Client: The target is the Culex pipiens complex non-structural maintenance of chromosomes element 1 homolog: MAYSDVHRAFLQAISHHGFISSKQALTILLSIYTEYHTDDTIPNEHHLVGVITSINAKIARYSQKIKLVRFEPNRTDYYVFCNLSDRSLADRLHPCYTDSEVAYFWIVLKEIACGEGQSASPFLCLNLNEHITDRPRVSKVRAEELLDEWTRAGYFFPESNGTWILGVRTVAEFGQFLRDKFEDKIDVCLLCKEAAFYGVRCRHCPETFHTRCINTYLQRLTVCPGCKEVWIVTVDGLKSEEEVPKLPRGSM

The starting minibinder is: MTKEELRELLREMAEEIKELLEEAEIKQENKGGKNSPKDDIELFQHEQRFEELYRRFQFVESKEEMENLAEQLEDLIEQIEELLER

Predicted starting complex, target first:
Amino acid sequence: MAYSDVHRAFLQAISHHGFISSKQALTILLSIYTEYHTDDTIPNEHHLVGVITSINAKIARYSQKIKLVRFEPNRTDYYVFCNLSDRSLADRLHPCYTDSEVAYFWIVLKEIACGEGQSASPFLCLNLNEHITDRPRVSKVRAEELLDEWTRAGYFFPESNGTWILGVRTVAEFGQFLRDKFEDKIDVCLLCKEAAFYGVRCRHCPETFHTRCINTYLQRLTVCPGCKEVWIVTVDGLKSEEEVPKLPRGSM
Amino acid sequence: MTKEELRELLREMAEEIKELLEEAEIKQENKGGKNSPKDDIELFQHEQRFEELYRRFQFVESKEEMENLAEQLEDLIEQIEELLER
């Protein structure tokens, strides 16, 4: 399908949302197909993959990418609009934030990423505003607004136990940056070599894996990729709803 | 090269990679877990890389993107051939 107004409209939608579930992405694509009167075709996952693939080819020159990421804490697949430039954190974050607000975001993000269990309480996150030392502090009222905004934007995720963890938008956009900065604190998936925040660990060795990576590997080999011990438990016993159809190669 | 000629080249390279990956999978299976962890992980990475490149091939439209994709497919062929030689 040639690059068209459908692609531009979808890019505009996901850029505005920042992140959307894979089911929501299909709903948005259906609305776009209806608005632009593109045949009577009802879009499916193949059409969505095609639209996103073509968009990614166009936006890569701007260090941007729409990533498909499985967010393990809620077992949901998301499409995330990412800015992957080598620029500062301020340039990757929304441009309307002041230097003080960007500093606050970084302090909160660092505390969660490096903290015990890669989590932090909302009370602790709010009090981190007191740790801004090299620029004007954000007011307490503004800090509360920012934390709420960033949680809704997908940078932080509230767990049922009341603590906050890294949200899917942080993992997708800042995951490699965090891995590069805090190597000792951030695990790496042995299979894909990317940061693994919510993966699973082998029962016999310290190796960590993304659920999607290890489940794909176990389809052919039933051992840990690192230590070769038999892998007894599949972390996700069901196939992802967002699984791309197998390519026409010699699959087993 | 014309767009049509490039598409045929991409198709031929993709078929070659499928054959190379199948050969590597058979070699892995025949060793019955005696492969080094490094080789097994490399095969997985090449399989995932091919899935990504094949997806791009299915949707590629511009000649420039086809040429870039051909370059990446050629690199992958070389990597899999190196794995098979070990």

Where do they meet?

Consultant: Mostly along the binder's second helix. Its Ile41 and Phe44 sit in a largely hydrophobic patch around target Leu191, while its Asp40 and Glu47 form salt bridges with target Lys228 and Arg220, respectively. Farther along, binder Phe59 rests on the target helix bearing His46, Val49, Gly50 and Thr53. All structures and binding effects here are computed, not measured.

Client: What is the expected effect of tryptophan in place of binder Gln48, serine in place of Glu51 and lysine in place of Glu61?

Consultant: Binding is expected to diminish sharply. Originally, Gln48 grazes target Thr216 and Glu61 hydrogen-bonds to target Met1's backbone. The mutant has no reliable pose to show the cause.

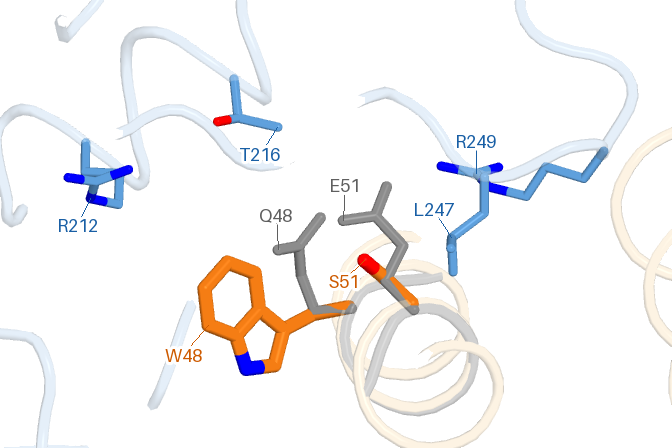
Tryptophan and serine (orange) in place of Gln48 and Glu51 (gray), overlaid on the earlier pose near target Arg212 and Thr216 (blue). Each close-up shows one of several predicted models, with close polar atoms joined by dashes; the discussion ignores those that don't recur across predictions.

Client: Does it attach better with asparagine in place of Gln28, tyrosine in place of Ile41 and phenylalanine in place of Glu65?

Consultant: No, it is predicted to attach far less well. Ile41 nestles against target Leu190, Leu191 and Pro225. Tyrosine may not fit there, though the mutant's placement is uncertain.

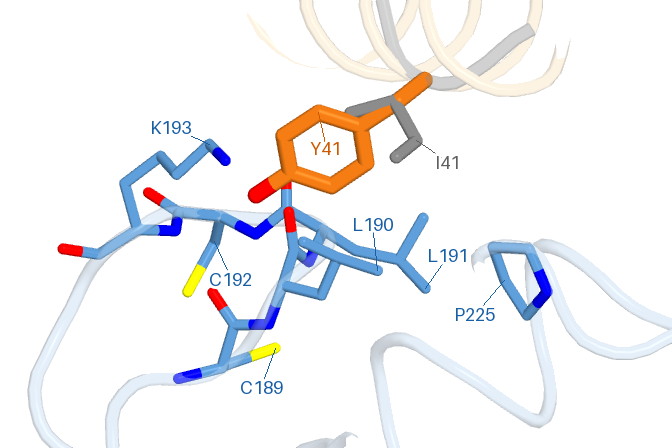
Tyrosine in place of Ile41, overlaid near target Leu190, Leu191 and Pro225.

Client: How do alanine in place of Leu21, glutamine in place of Glu47 and aspartate in place of Glu65 change binding?

Consultant: They erode predicted binding. Neutral glutamine loses the salt bridge to target Arg220, and the shorter aspartate leaves target Ala57. Binder Glu25 pairs with that arginine instead, apparently without compensating fully.

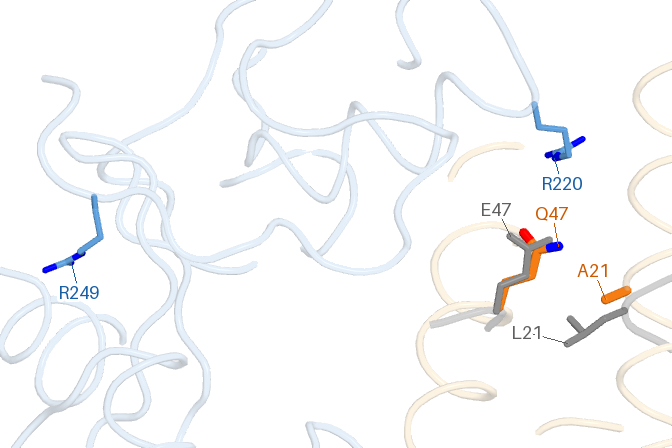
Glutamine in place of Glu47 and alanine in place of Leu21, with target Arg220 and Arg249.

Client: Are glutamate in place of Lys18, isoleucine in place of Glu25 and tyrosine in place of Phe57 tolerated?

Consultant: Yes, predicted affinity even improves, making this the parent sequence for further swaps. Of the three, only Ile25 steadily touches the target, perhaps suiting the hydrocarbon stretch of target Arg220, but its contribution isn't isolated.

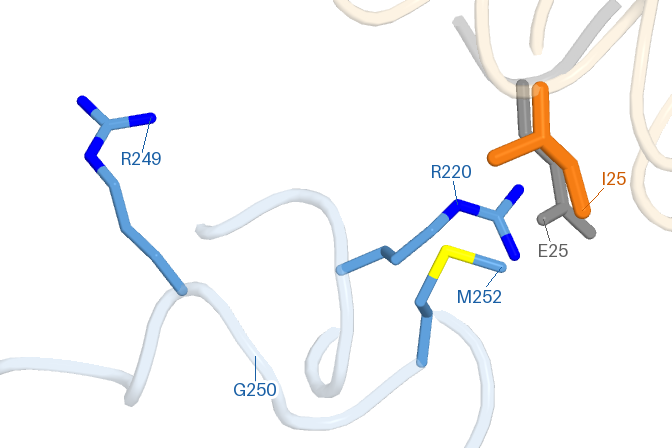
Isoleucine in place of Glu25, with target Arg220.

Client: What should I expect from valine in place of Asn35, alanine in place of Pro37 and aspartate in place of Glu52?

Consultant: Diminished predicted binding. Asn35's backbone hydrogen bond to target Lys228 disappears, and alanine only brushes the lysine that proline lay against. Binder Ile25 and Gln28 also lose target Arg220.

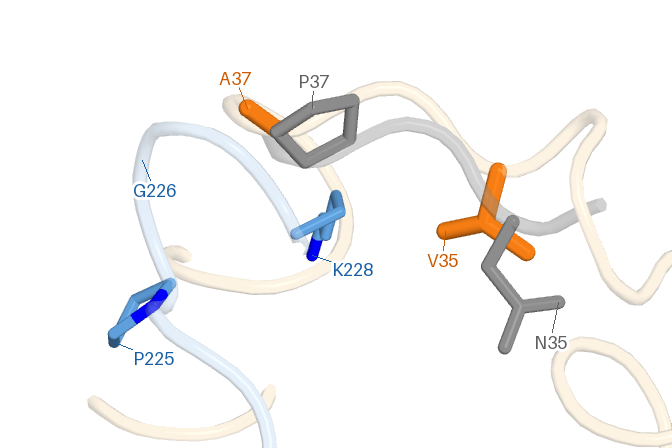
Valine in place of Asn35 and alanine in place of Pro37, with target Lys228.

Client: Is attachment better with glutamine in place of Arg56, methionine in place of Phe59 and threonine in place of Glu61?

Consultant: No, modelled attachment is weaker. Methionine reaches target His46 but gives up target Val49 and Thr53, suggesting that a flat ring covers this helix better.

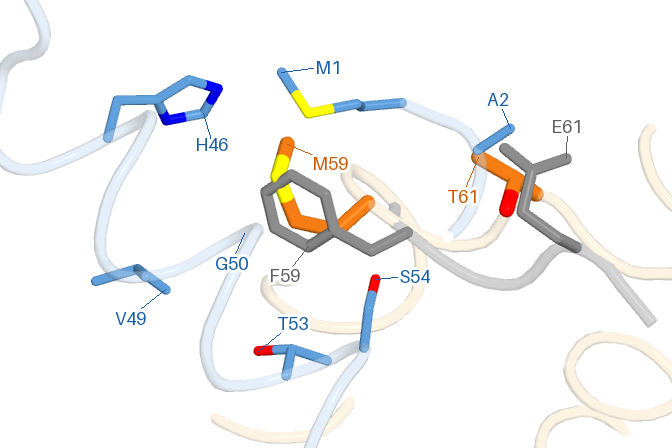
Methionine in place of Phe59 and threonine in place of Glu61, with target Met1, His46 and Gly50.

Client: How does binding change with aspartate in place of Asn35, valine in place of Pro37 and lysine in place of Leu43?

Consultant: Predicted binding erodes severely, and no dependable pose emerges. Asn35 and Pro37 normally hold target Lys228, and losing proline may reshape the start of the binder's second helix.

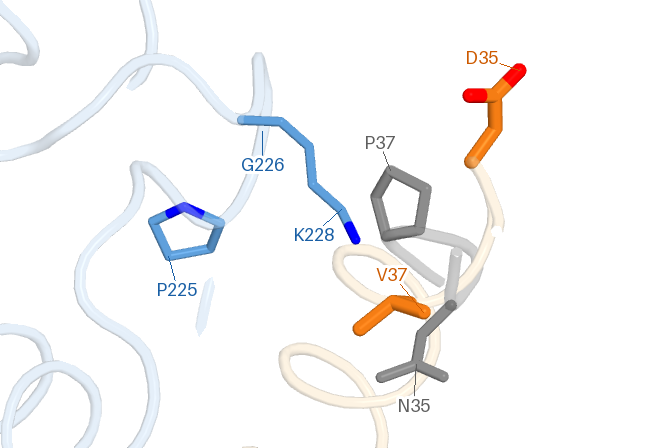
Aspartate in place of Asn35 and valine in place of Pro37, overlaid near target Lys228.

Client: Does affinity survive leucine in place of Phe59, leucine in place of Glu64 and valine in place of Glu65?

Consultant: No, computed affinity drops. Leu59 touches only target His46, whereas phenylalanine covers target Val49, Gly50 and Thr53. Hydrophobicity alone seems insufficient.

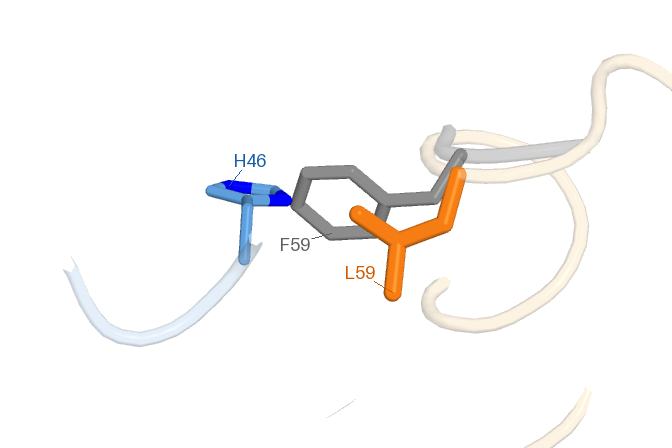
Leucine in place of Phe59 near target His46, with the parent overlaid on the new pose.

Client: What is expected of arginine in place of Gln28, valine in place of Ile41 and methionine in place of Leu73?

Consultant: Binding is expected to diminish. Arginine loses Gln28's hydrogen bond to target Arg220, possibly through charge repulsion, and the smaller valine no longer reaches target Pro225.

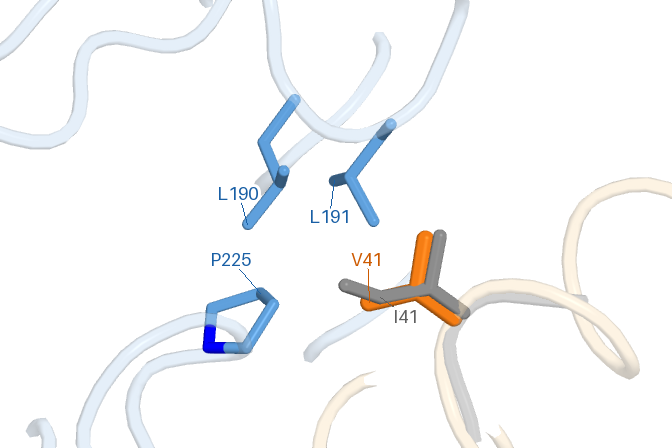
Valine in place of Ile41, with target Leu190, Leu191 and Pro225.

Client: Does it hold better with alanine in place of Arg56, threonine in place of Phe59 and tryptophan in place of Glu65?

Consultant: No, its predicted hold is weaker. Threonine keeps only target Gly50, probably being too small to span the helix face. Binder Ile41 also loses target Leu191.

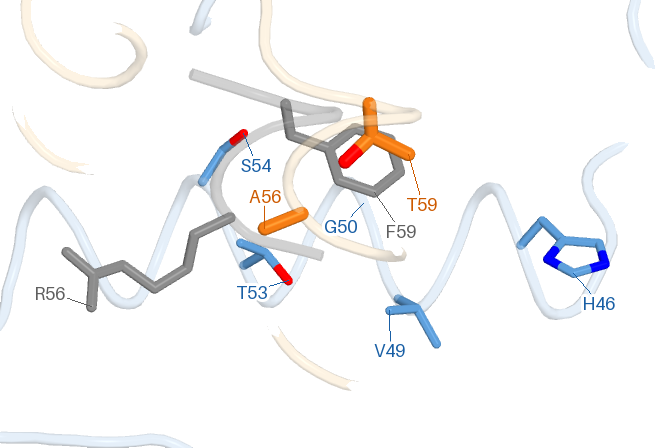
Threonine in place of Phe59 and alanine in place of Arg56, with target Gly50 and Thr53.

Client: What do methionine in place of Ile25, alanine in place of Leu43 and tryptophan in place of Phe59 do?

Consultant: They erode modelled binding. Methionine keeps target Arg220, while tryptophan trades target Val49 for His46. Binder Gln28 and Ile41 lose target Leu221 and Leu191, respectively, so the bigger ring may shift the binder.

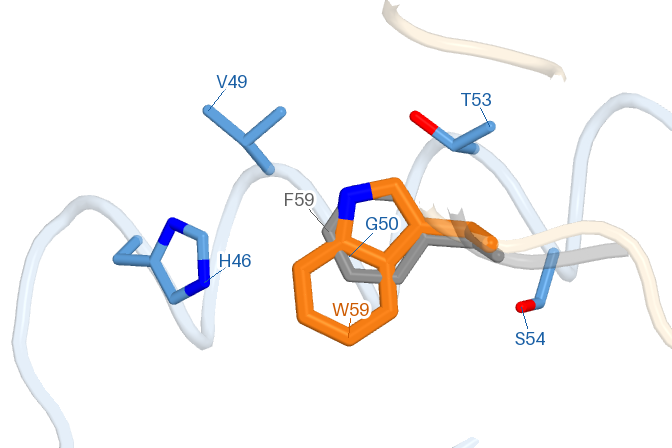
Tryptophan in place of Phe59, with target His46, Val49 and Thr53.

Client: Are threonine in place of Ile41, tryptophan in place of Phe44 and arginine in place of Glu61 tolerated?

Consultant: No, much predicted affinity is lost, and the pose is uncertain. Both side chains lying against target Leu191 change together. Polar threonine may suit that patch poorly, but the effects can't be separated.

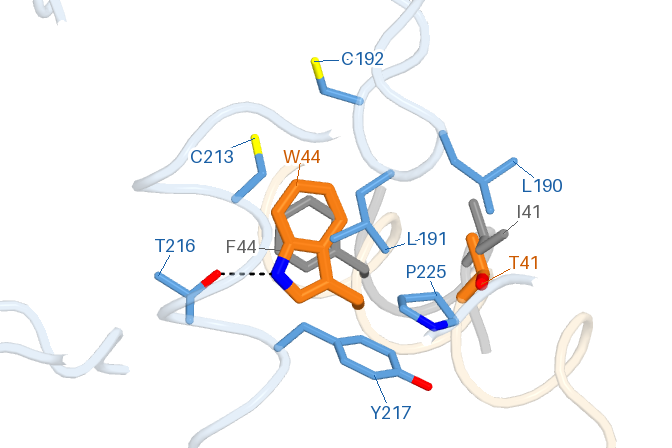
Threonine in place of Ile41 and tryptophan in place of Phe44, with target Leu191 and Tyr217.

Client: What effect is expected from phenylalanine in place of Ser36, asparagine in place of Pro37 and methionine in place of Phe44?

Consultant: Greatly diminished predicted binding, without a trustworthy pose. Removing the ring against target Tyr217 and the proline against target Lys228 could both contribute.

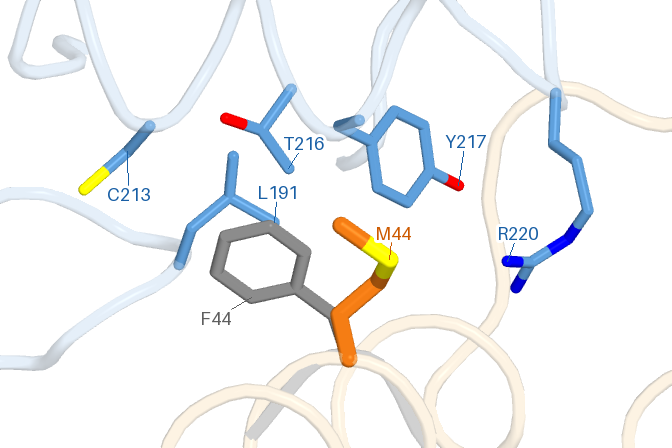
Methionine in place of Phe44, overlaid near target Leu191 and Tyr217.

Client: Does attachment improve with asparagine in place of Ile25, tyrosine in place of Ile41 and tryptophan in place of Glu61?

Consultant: No, computed attachment is far weaker. The binder sits differently: Asn25 and Tyr41 make no lasting contact, and Trp61 lies against another surface, around target Leu147 and Trp164. Tyrosine again may not fit the original patch.

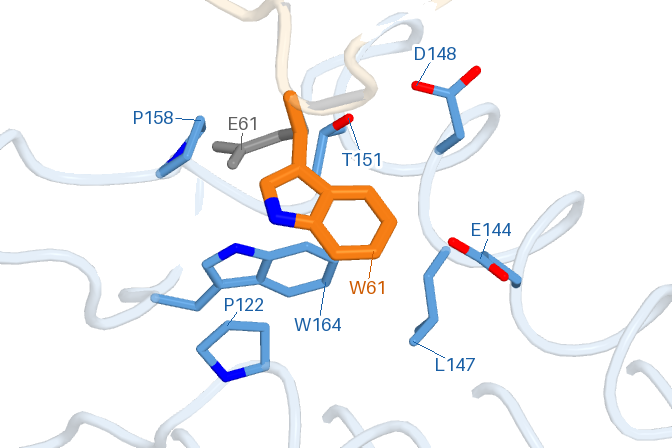
Tryptophan in place of Glu61 near target Leu147 and Trp164, with the parent overlaid on the new pose.

Client: How do asparagine in place of Gln28, alanine in place of Glu47 and isoleucine in place of Phe59 affect binding?

Consultant: They erode predicted binding severely. No pose is convincing, plausibly because two polar partners of target Arg220 go, along with the ring on target Gly50.

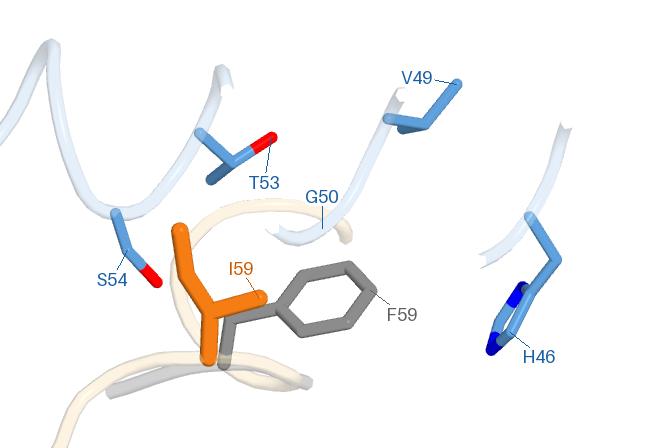
Isoleucine in place of Phe59, overlaid near target Val49, Gly50 and Thr53.

Client: Can it tolerate glycine in place of Glu29, asparagine in place of Gly33 and tryptophan in place of Phe44?

Consultant: Yes, predicted affinity even improves, and this becomes the parent sequence. Tryptophan keeps target Leu191, Cys213 and Tyr217, adds Cys192 and hydrogen-bonds to Thr216, which phenylalanine's ring cannot do. It is the likeliest contributor, though not isolated, so the earlier Trp44 mutant may suffer from its other swaps.

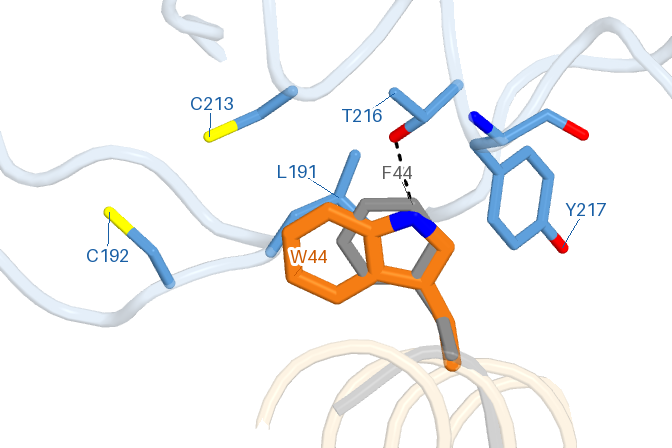
Tryptophan in place of Phe44, with target Cys192, Thr216 and Tyr217.

Client: What should follow from lysine in place of Ile25, glutamate in place of Arg55 and aspartate in place of Glu61?

Consultant: Essentially no effect on binding is expected, so the parent sequence stays. Lys25 still leans on target Arg220, and Glu55 keeps target Val49 while losing Thr53. Charge seems secondary here, unless effects cancel.

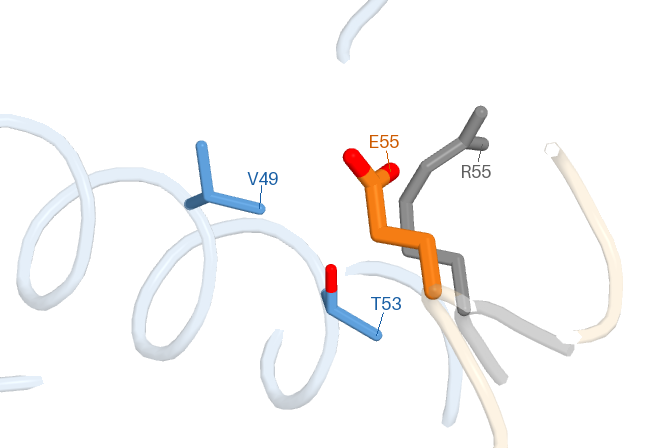
Glutamate in place of Arg55, with target Val49 and Thr53.

Client: Does it attach better with lysine in place of Ile25, valine in place of Asn35 and alanine in place of Pro37?

Consultant: No, it is predicted to attach less well. Binder positions 35 and 37 again release target Lys228, and binder Gln28 loses its contacts. Binder Asp40 gains target Tyr217 and Arg220, apparently too little to compensate.

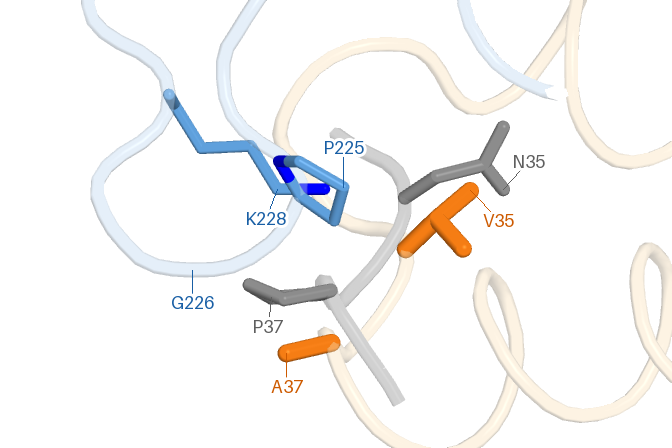
Valine in place of Asn35 and alanine in place of Pro37, with target Pro225 and Lys228.

Client: Which design comes out best?

Consultant: The predictions favor the one carrying Glu18, Ile25, Gly29, Asn33, Trp44 and Tyr57: MTKEELRELLREMAEEIEELLEEAIIKQGNKGNKNSPKDDIELWQHEQRFEELYRRYQFVESKEEMENLAEQLEDLIEQIEELLER

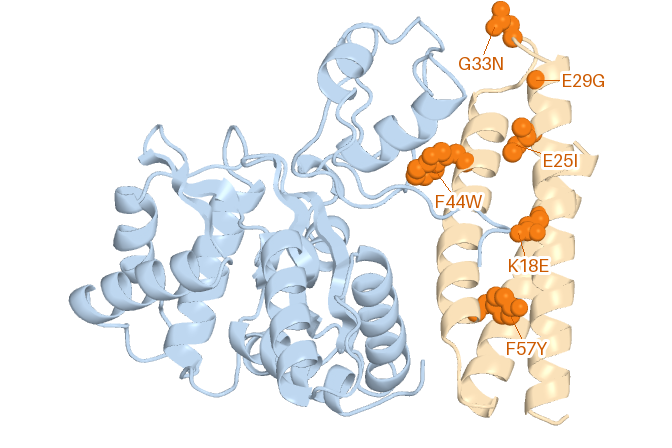
The final complex, with the target pale blue, the binder pale orange and changed side chains as orange spheres.

Client: What does this target want from a binder?

Consultant: The predictions favor a hydrophobic center, with binder Ile41 against target Leu190, Leu191 and Pro225, and beside it Trp44, a large ring that can donate a hydrogen bond. Around these, they favor polar Gln28 and acidic Glu47 facing target Arg220, and Asn35, Pro37 and acidic Asp40 holding target Lys228. Binder Phe59 supplies a second anchor over target Gly50 and Thr53, while binder positions 25 and 55 look more permissive.

They disfavor smaller, polar or bulkier replacements for Ile41, every tested replacement for Phe59, and removing the partners of those two basic target residues. Because the swaps come in groups, each single-position preference remains an inference.